# Mutating a minibinder against a DUF4442 protein

The target was a bacterial DUF4442 domain-containing protein.

Target sequence: MNGAQILELWRRCAASPDPPAAFTRELFAAVPYSGSTGARVEELSPGQVRVTLEQHREVENHLNSIHAVALTNVGELASGLALITALPEGMRSIVIELSTRYLKKARGTLTAECRAPAVEAGEEAELEVEAPIRDSQGEVVALVTARWKVGPLPKGT

Starting binder: DDDDDDFADAAAAAGVDADGVATTTIRIDADKYWDEWEEIAEENPDLSIEELQDILFKYQFLLK

All the structures and binding effects here were predicted by computer, and none was measured.

## The second helix and the loops

We began with binder isoleucine 49 to arginine, in the second helix, where the isoleucine rested on target Thr157. The mutation was predicted to be tolerated, so the parent, our best design so far, stayed. Arginine lay against target Leu153 instead, apparently an even trade.

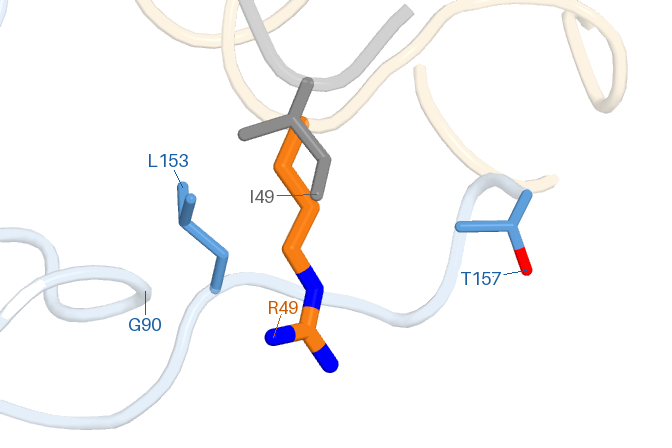
Isoleucine 49 to arginine, with the old side chain gray, the new one orange, and target residues, including Leu153 and Thr157, blue. Each close-up shows one of several predicted models, with close polar atoms joined by dashes; the description keeps to bonds found in a majority of the models.

Next came phenylalanine 61 to leucine, in the binder's C-terminal loop, where the ring touched target Val31, Glu76, Gly80 and Ile84. The score was about level, and we kept the parent. Leucine only grazed target Glu76, so the contacts did not explain why it cost so little.

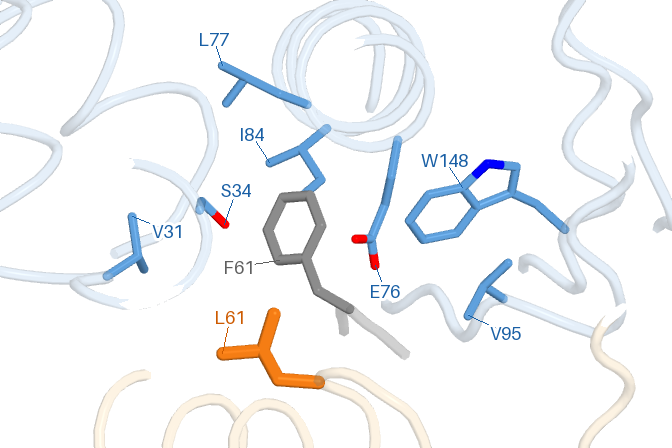
Phenylalanine 61 to leucine, with target Val31, Glu76 and Ile84.

In the binder's N-terminal loop, aspartate 5 to proline replaced a residue lying against target Leu63. This was predicted to be tolerated and was not adopted. Proline met target Tyr102, Leu103 and Lys104, suggesting that this loop could settle in different places at little cost.

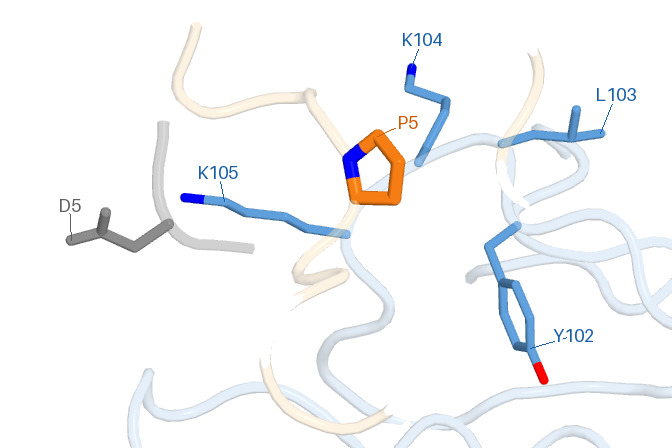
Aspartate 5 to proline, with the old binder overlaid on the new pose beside target Tyr102 through Lys105.

Isoleucine 28 to arginine fell just past the binder's second strand, where isoleucine touched target Ile96 and shared a backbone hydrogen bond with it. The mutant was far superior by the score and became the parent. Arginine kept that bond, lay along target Ile94 and hydrogen-bonded to the backbone of target Val95, while binder Gln60 gained a bond to the backbone of target Ser93. A long side chain with a polar tip probably suited this mix of greasy surface and exposed backbone.

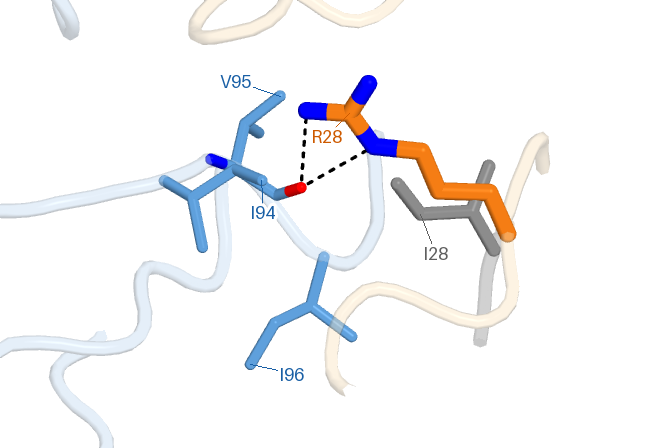
Isoleucine 28 to arginine, with target Ile94, Val95 and Ile96.

## The helices and their flanking segments

We then combined valine 21 to isoleucine, tryptophan 34 to aspartate and lysine 64 to leucine. The valine, on the second strand, touched target Arg101 and Leu103, and the terminal lysine brushed target Tyr33. The tryptophan, on the first helix, covered target Arg92 through Ile94 and Lys149 through Gly151, and hydrogen-bonded to target Glu124.

Together they were predicted to be tolerated, and the parent stayed. Binder Ile21 kept the same partners, Asp34 formed a salt bridge with target Arg92 but sat near the negative Glu124, and binder Leu64 reached target Asn73, Glu76 and Leu77. Gains may have offset losses, but we could not separate them.

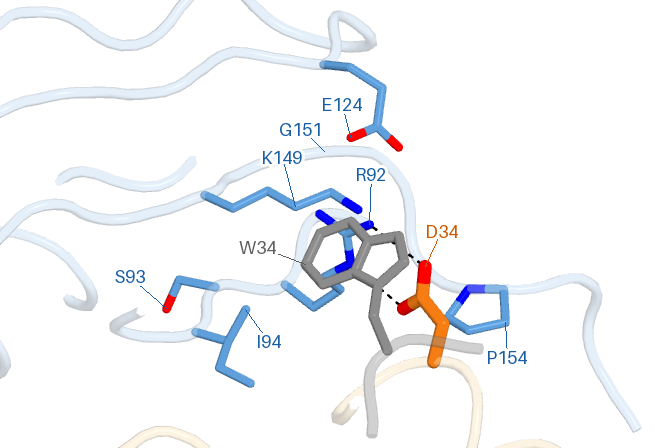
Tryptophan 34 to aspartate, with target Arg92, Glu124 and Pro154.

Leucine 62 to asparagine changed a C-terminal loop residue whose backbone bonded to target Glu76. It was predicted to be severely damaging and was dropped. Asparagine hardly reached that glutamate, and binder Arg28 and Gln60 lost their side-chain bonds to the target backbone. Leucine may have held the loop in a shape that supported them all.

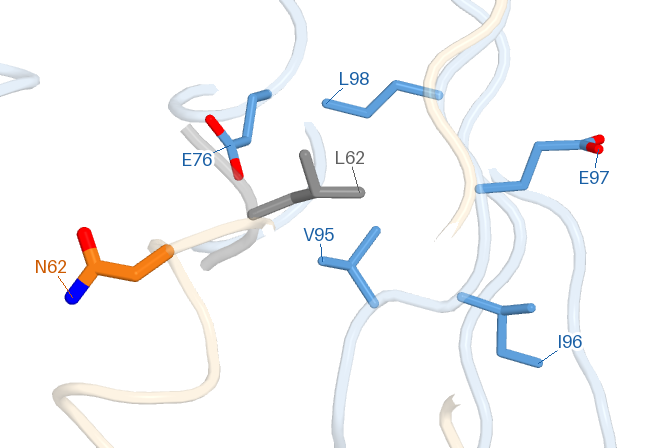
Leucine 62 to asparagine, with target Glu76, Val95 and Leu98.

Across the two helices, we tried tryptophan 37 to phenylalanine, isoleucine 49 to asparagine and leucine 56 to isoleucine. On the target, the tryptophan touched Arg92, Leu153 and Pro154, the isoleucine Thr157, and the leucine Arg92. The set was predicted to be advantageous, and all three entered the parent.

Binder Phe37 made only glancing contact, Asn49 met target Leu153, and binder Ile56 stayed on target Arg92. Binder Ala41 and Leu52 gained contact with target Pro154 and Leu153, respectively. Perhaps the helices seated better, though no single mutation could be credited.

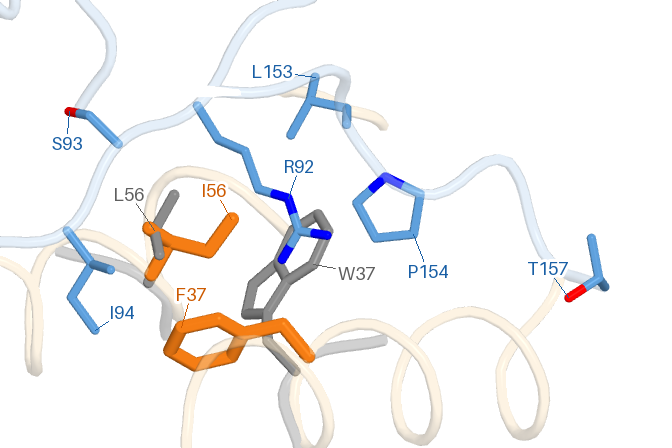
Tryptophan 37 to phenylalanine and leucine 56 to isoleucine, with target Arg92, Leu153 and Pro154.

Another mutant carried alanine 30 to serine and glutamate 38 to aspartate, both in the first helix, with phenylalanine 61 to tyrosine. On the target, the alanine touched Ile96, the glutamate paired with Arg92 and touched Pro154, and the ring sat among Glu76, Gly80, Ile84 and Trp148. This mutant was far inferior by the score and was set aside.

Serine kept its contact, and aspartate kept the salt bridge but lost the proline. Tyrosine bonded to the backbone of target Leu77 and Leu81. Burying its hydroxyl may have cost more than those bonds repaid, but that mutation was never tested alone.

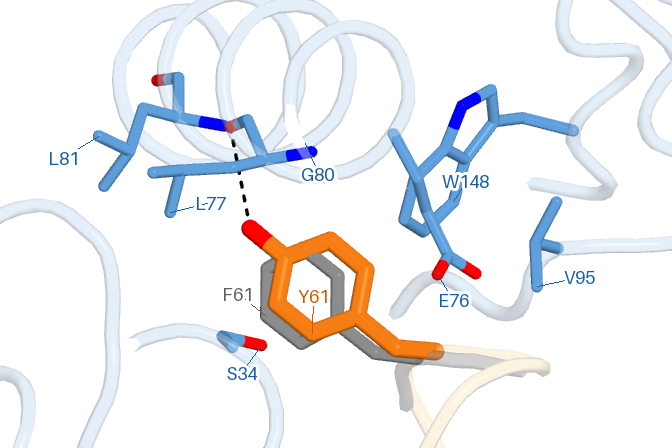
Phenylalanine 61 to tyrosine, with target Leu77, Gly80, Leu81 and Trp148.

## Around the target's strand edge

We next made arginine 28 to alanine, phenylalanine 37 to leucine and aspartate 54 to phenylalanine. The arginine spanned target Ile94 through Ile96, the phenylalanine skimmed target Arg92, Ile94 and Pro154, and the aspartate, in the second helix, bonded to the backbone of target Met1. The combination was predicted to be very damaging, leaving the parent in place.

Alanine held only target Ile96, leucine rested on target Arg92 and Pro154, and the new phenylalanine scarcely met target Met1. Losing the side-chain hydrogen bonds at binder positions 28 and 54 was a plausible cause.

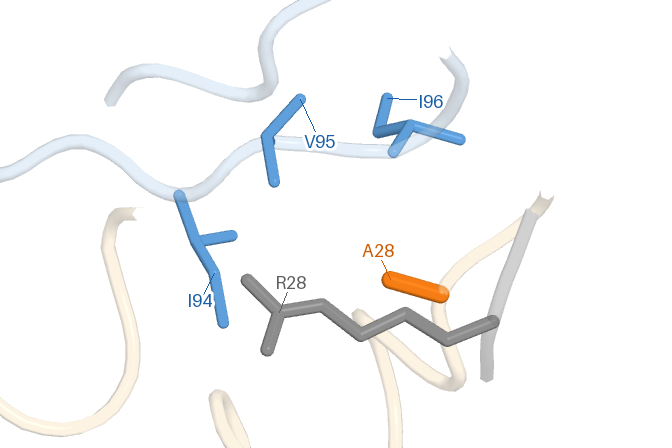
Arginine 28 to alanine, with target Ile94, Val95 and Ile96.

Alanine 10 to leucine came with arginine 28 to isoleucine and asparagine 49 to aspartate. The alanine, in the N-terminal loop, had no consistent partner, the arginine lay along the target strand, and the asparagine touched target Leu153. By the score the mutant was far inferior, and we discarded it.

Leucine found target Ala68 and Tyr102, and aspartate stayed on target Leu153, but isoleucine retained only the backbone bond to target Ile96. Since arginine alone had earlier brought a large gain, its removal was the likeliest cause.

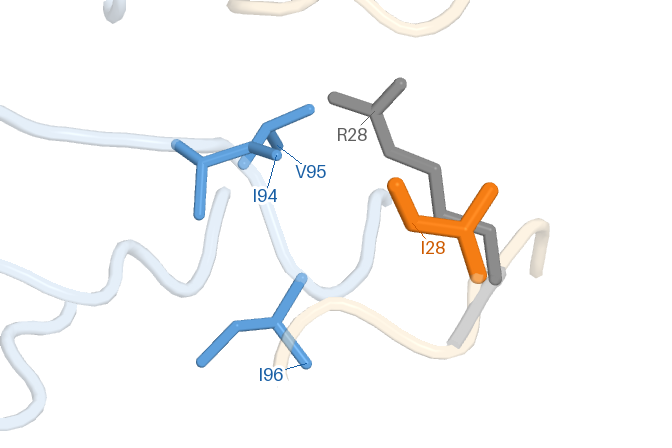
Arginine 28 to isoleucine, beside target Ile94 through Ile96.

Tryptophan 34 to glutamate replaced the binder ring that spread between target Arg92, Glu124 and Lys149. This was predicted to be highly damaging and was not kept. Glutamate touched target Lys149 and paired with Arg92, but approached the target's like-charged Glu124, and binder Glu38 lost its salt bridge. Lost packing and repulsion probably both mattered. Aspartate had been tolerated here, but in an earlier parent and alongside mutations that may have compensated.

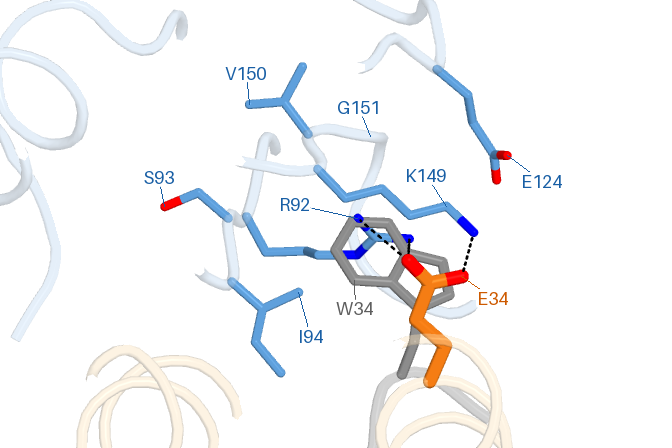
Tryptophan 34 to glutamate, with target Arg92, Glu124 and Lys149.

What about tryptophan 34 to tyrosine, on that same broad patch? It was inferior by the score, though less drastically, and the parent stood. Tyrosine touched target Arg92, Ile94 and Lys149 and bonded to the backbone of Gly151, but lacked the bond to target Glu124. The smaller ring seemed to do only part of the job.

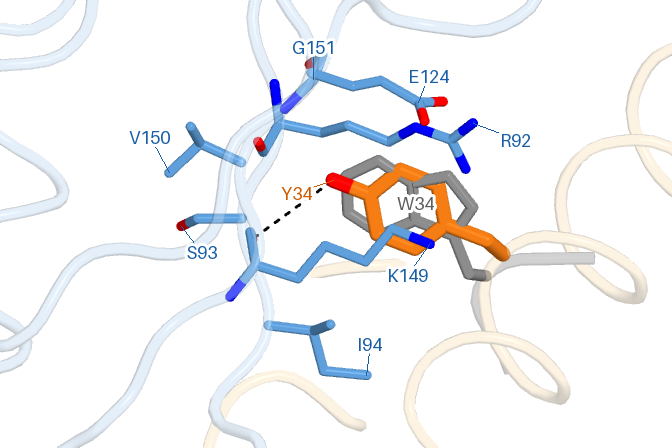
Tryptophan 34 to tyrosine, with target Arg92, Ile94, Lys149 and Gly151.

## The binder's tail, helices and strand junction

Lysine 64 to glutamine altered the binder's C-terminus, which lightly brushed target Pro32, Tyr33 and Ser34. It was predicted to be tolerated and was not carried forward. Glutamine only grazed target Val31, so one loose contact had apparently replaced another.

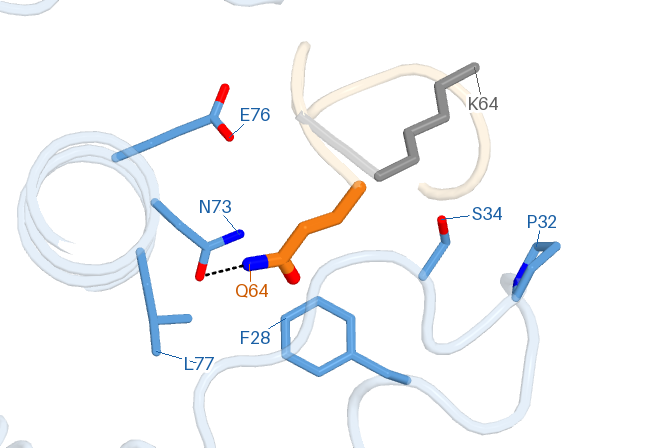
Lysine 64 to glutamine, with target Pro32, Ser34 and Glu76.

In the second helix, leucine 52 to phenylalanine enlarged a side chain resting on target Leu153 and Pro154. The mutant was inferior by the score, so leucine stayed. The ring kept both partners, while binder Phe61 lost contact with target Ile84. Extra bulk may have shifted the binder, but the contacts gave no clear explanation.

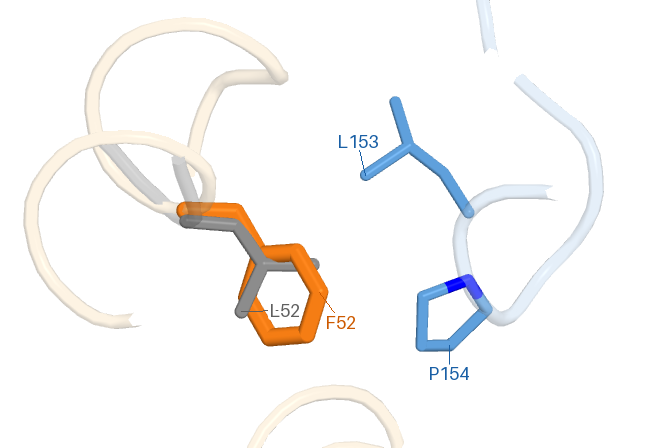
Leucine 52 to phenylalanine, with target Leu153 and Pro154.

We also combined tryptophan 34 to alanine, asparagine 49 to leucine and glutamine 53 to histidine. The tryptophan covered the patch around target Arg92, and the other two touched target Leu153. The glutamine also met target Asn2 and bonded to the backbone of target Met91.

The mutant was far inferior by the score and was rejected. It could not be placed reliably on the target, so its contacts were unknown. Removing the large ring was a reasonable suspect, though not an isolated one.

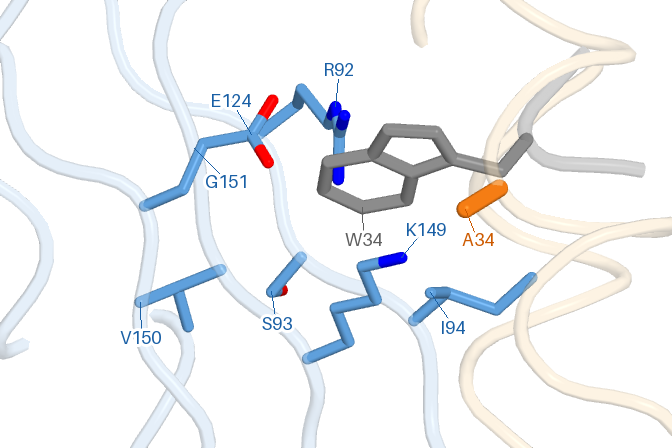
Tryptophan 34 to alanine, with target Arg92, Ile94 and Lys149.

Arginine 28 to phenylalanine exchanged the side chain that lay on target Ile94 and bonded to the backbone of target Val95. It was predicted to be strongly damaging, and arginine was retained. The ring touched target Val95 and Ile96, and the backbone pairing survived. Like alanine and isoleucine, however, phenylalanine offered no side-chain hydrogen bond, which probably explained the loss.

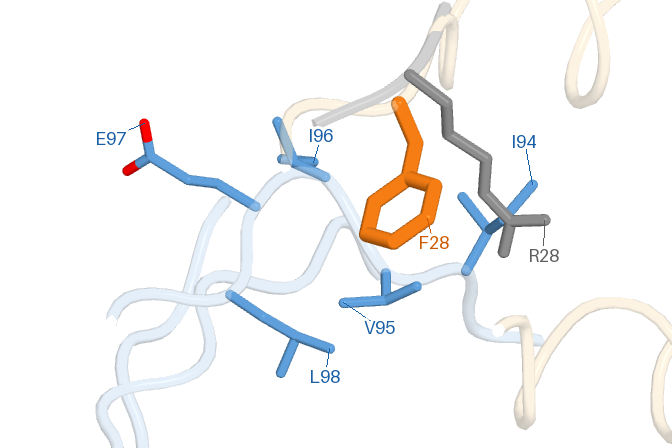
Arginine 28 to phenylalanine, with target Ile94 through Leu98.

## The whole interface

The best design was far superior to the start by the score, with a confidently predicted interface. It carried isoleucine 28 to arginine, tryptophan 37 to phenylalanine, isoleucine 49 to asparagine and leucine 56 to isoleucine.

Final binder: DDDDDDFADAAAAAGVDADGVATTTIRRDADKYWDEFEEIAEENPDLSNEELQDIIFKYQFLLK

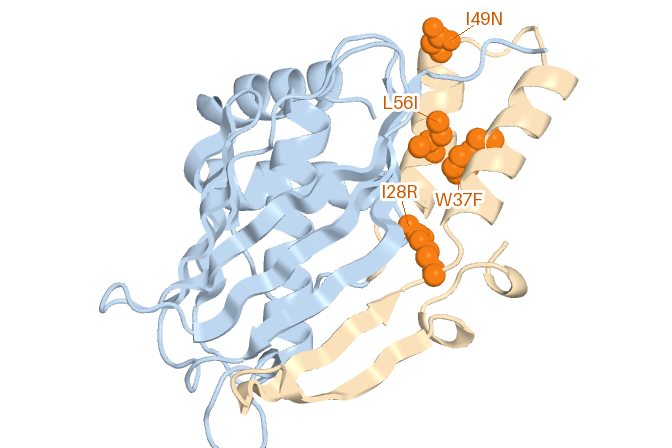
The final complex, with the target pale blue, the binder pale orange and the mutated side chains as orange spheres.

So what did this target want? The predictions favored a binder whose residues 22 to 28 paired, backbone to backbone, with target Ile96 through Tyr102. At binder position 28 they favored arginine, which could both pack and donate a hydrogen bond, over every nonpolar residue tried. At 34 they favored the broad ring of tryptophan over tyrosine or glutamate. In the binder's C-terminal loop, where Gln60 and Leu63 also gripped the target, they favored hydrophobic leucine over asparagine at 62, and accepted phenylalanine or leucine at 61, with tyrosine suspect.

On the binder's helices, the predictions favored Phe37, Asn49 and Ile56 as a set, and argued against an aromatic ring at 52. Binder positions 5 and 64 appeared more forgiving.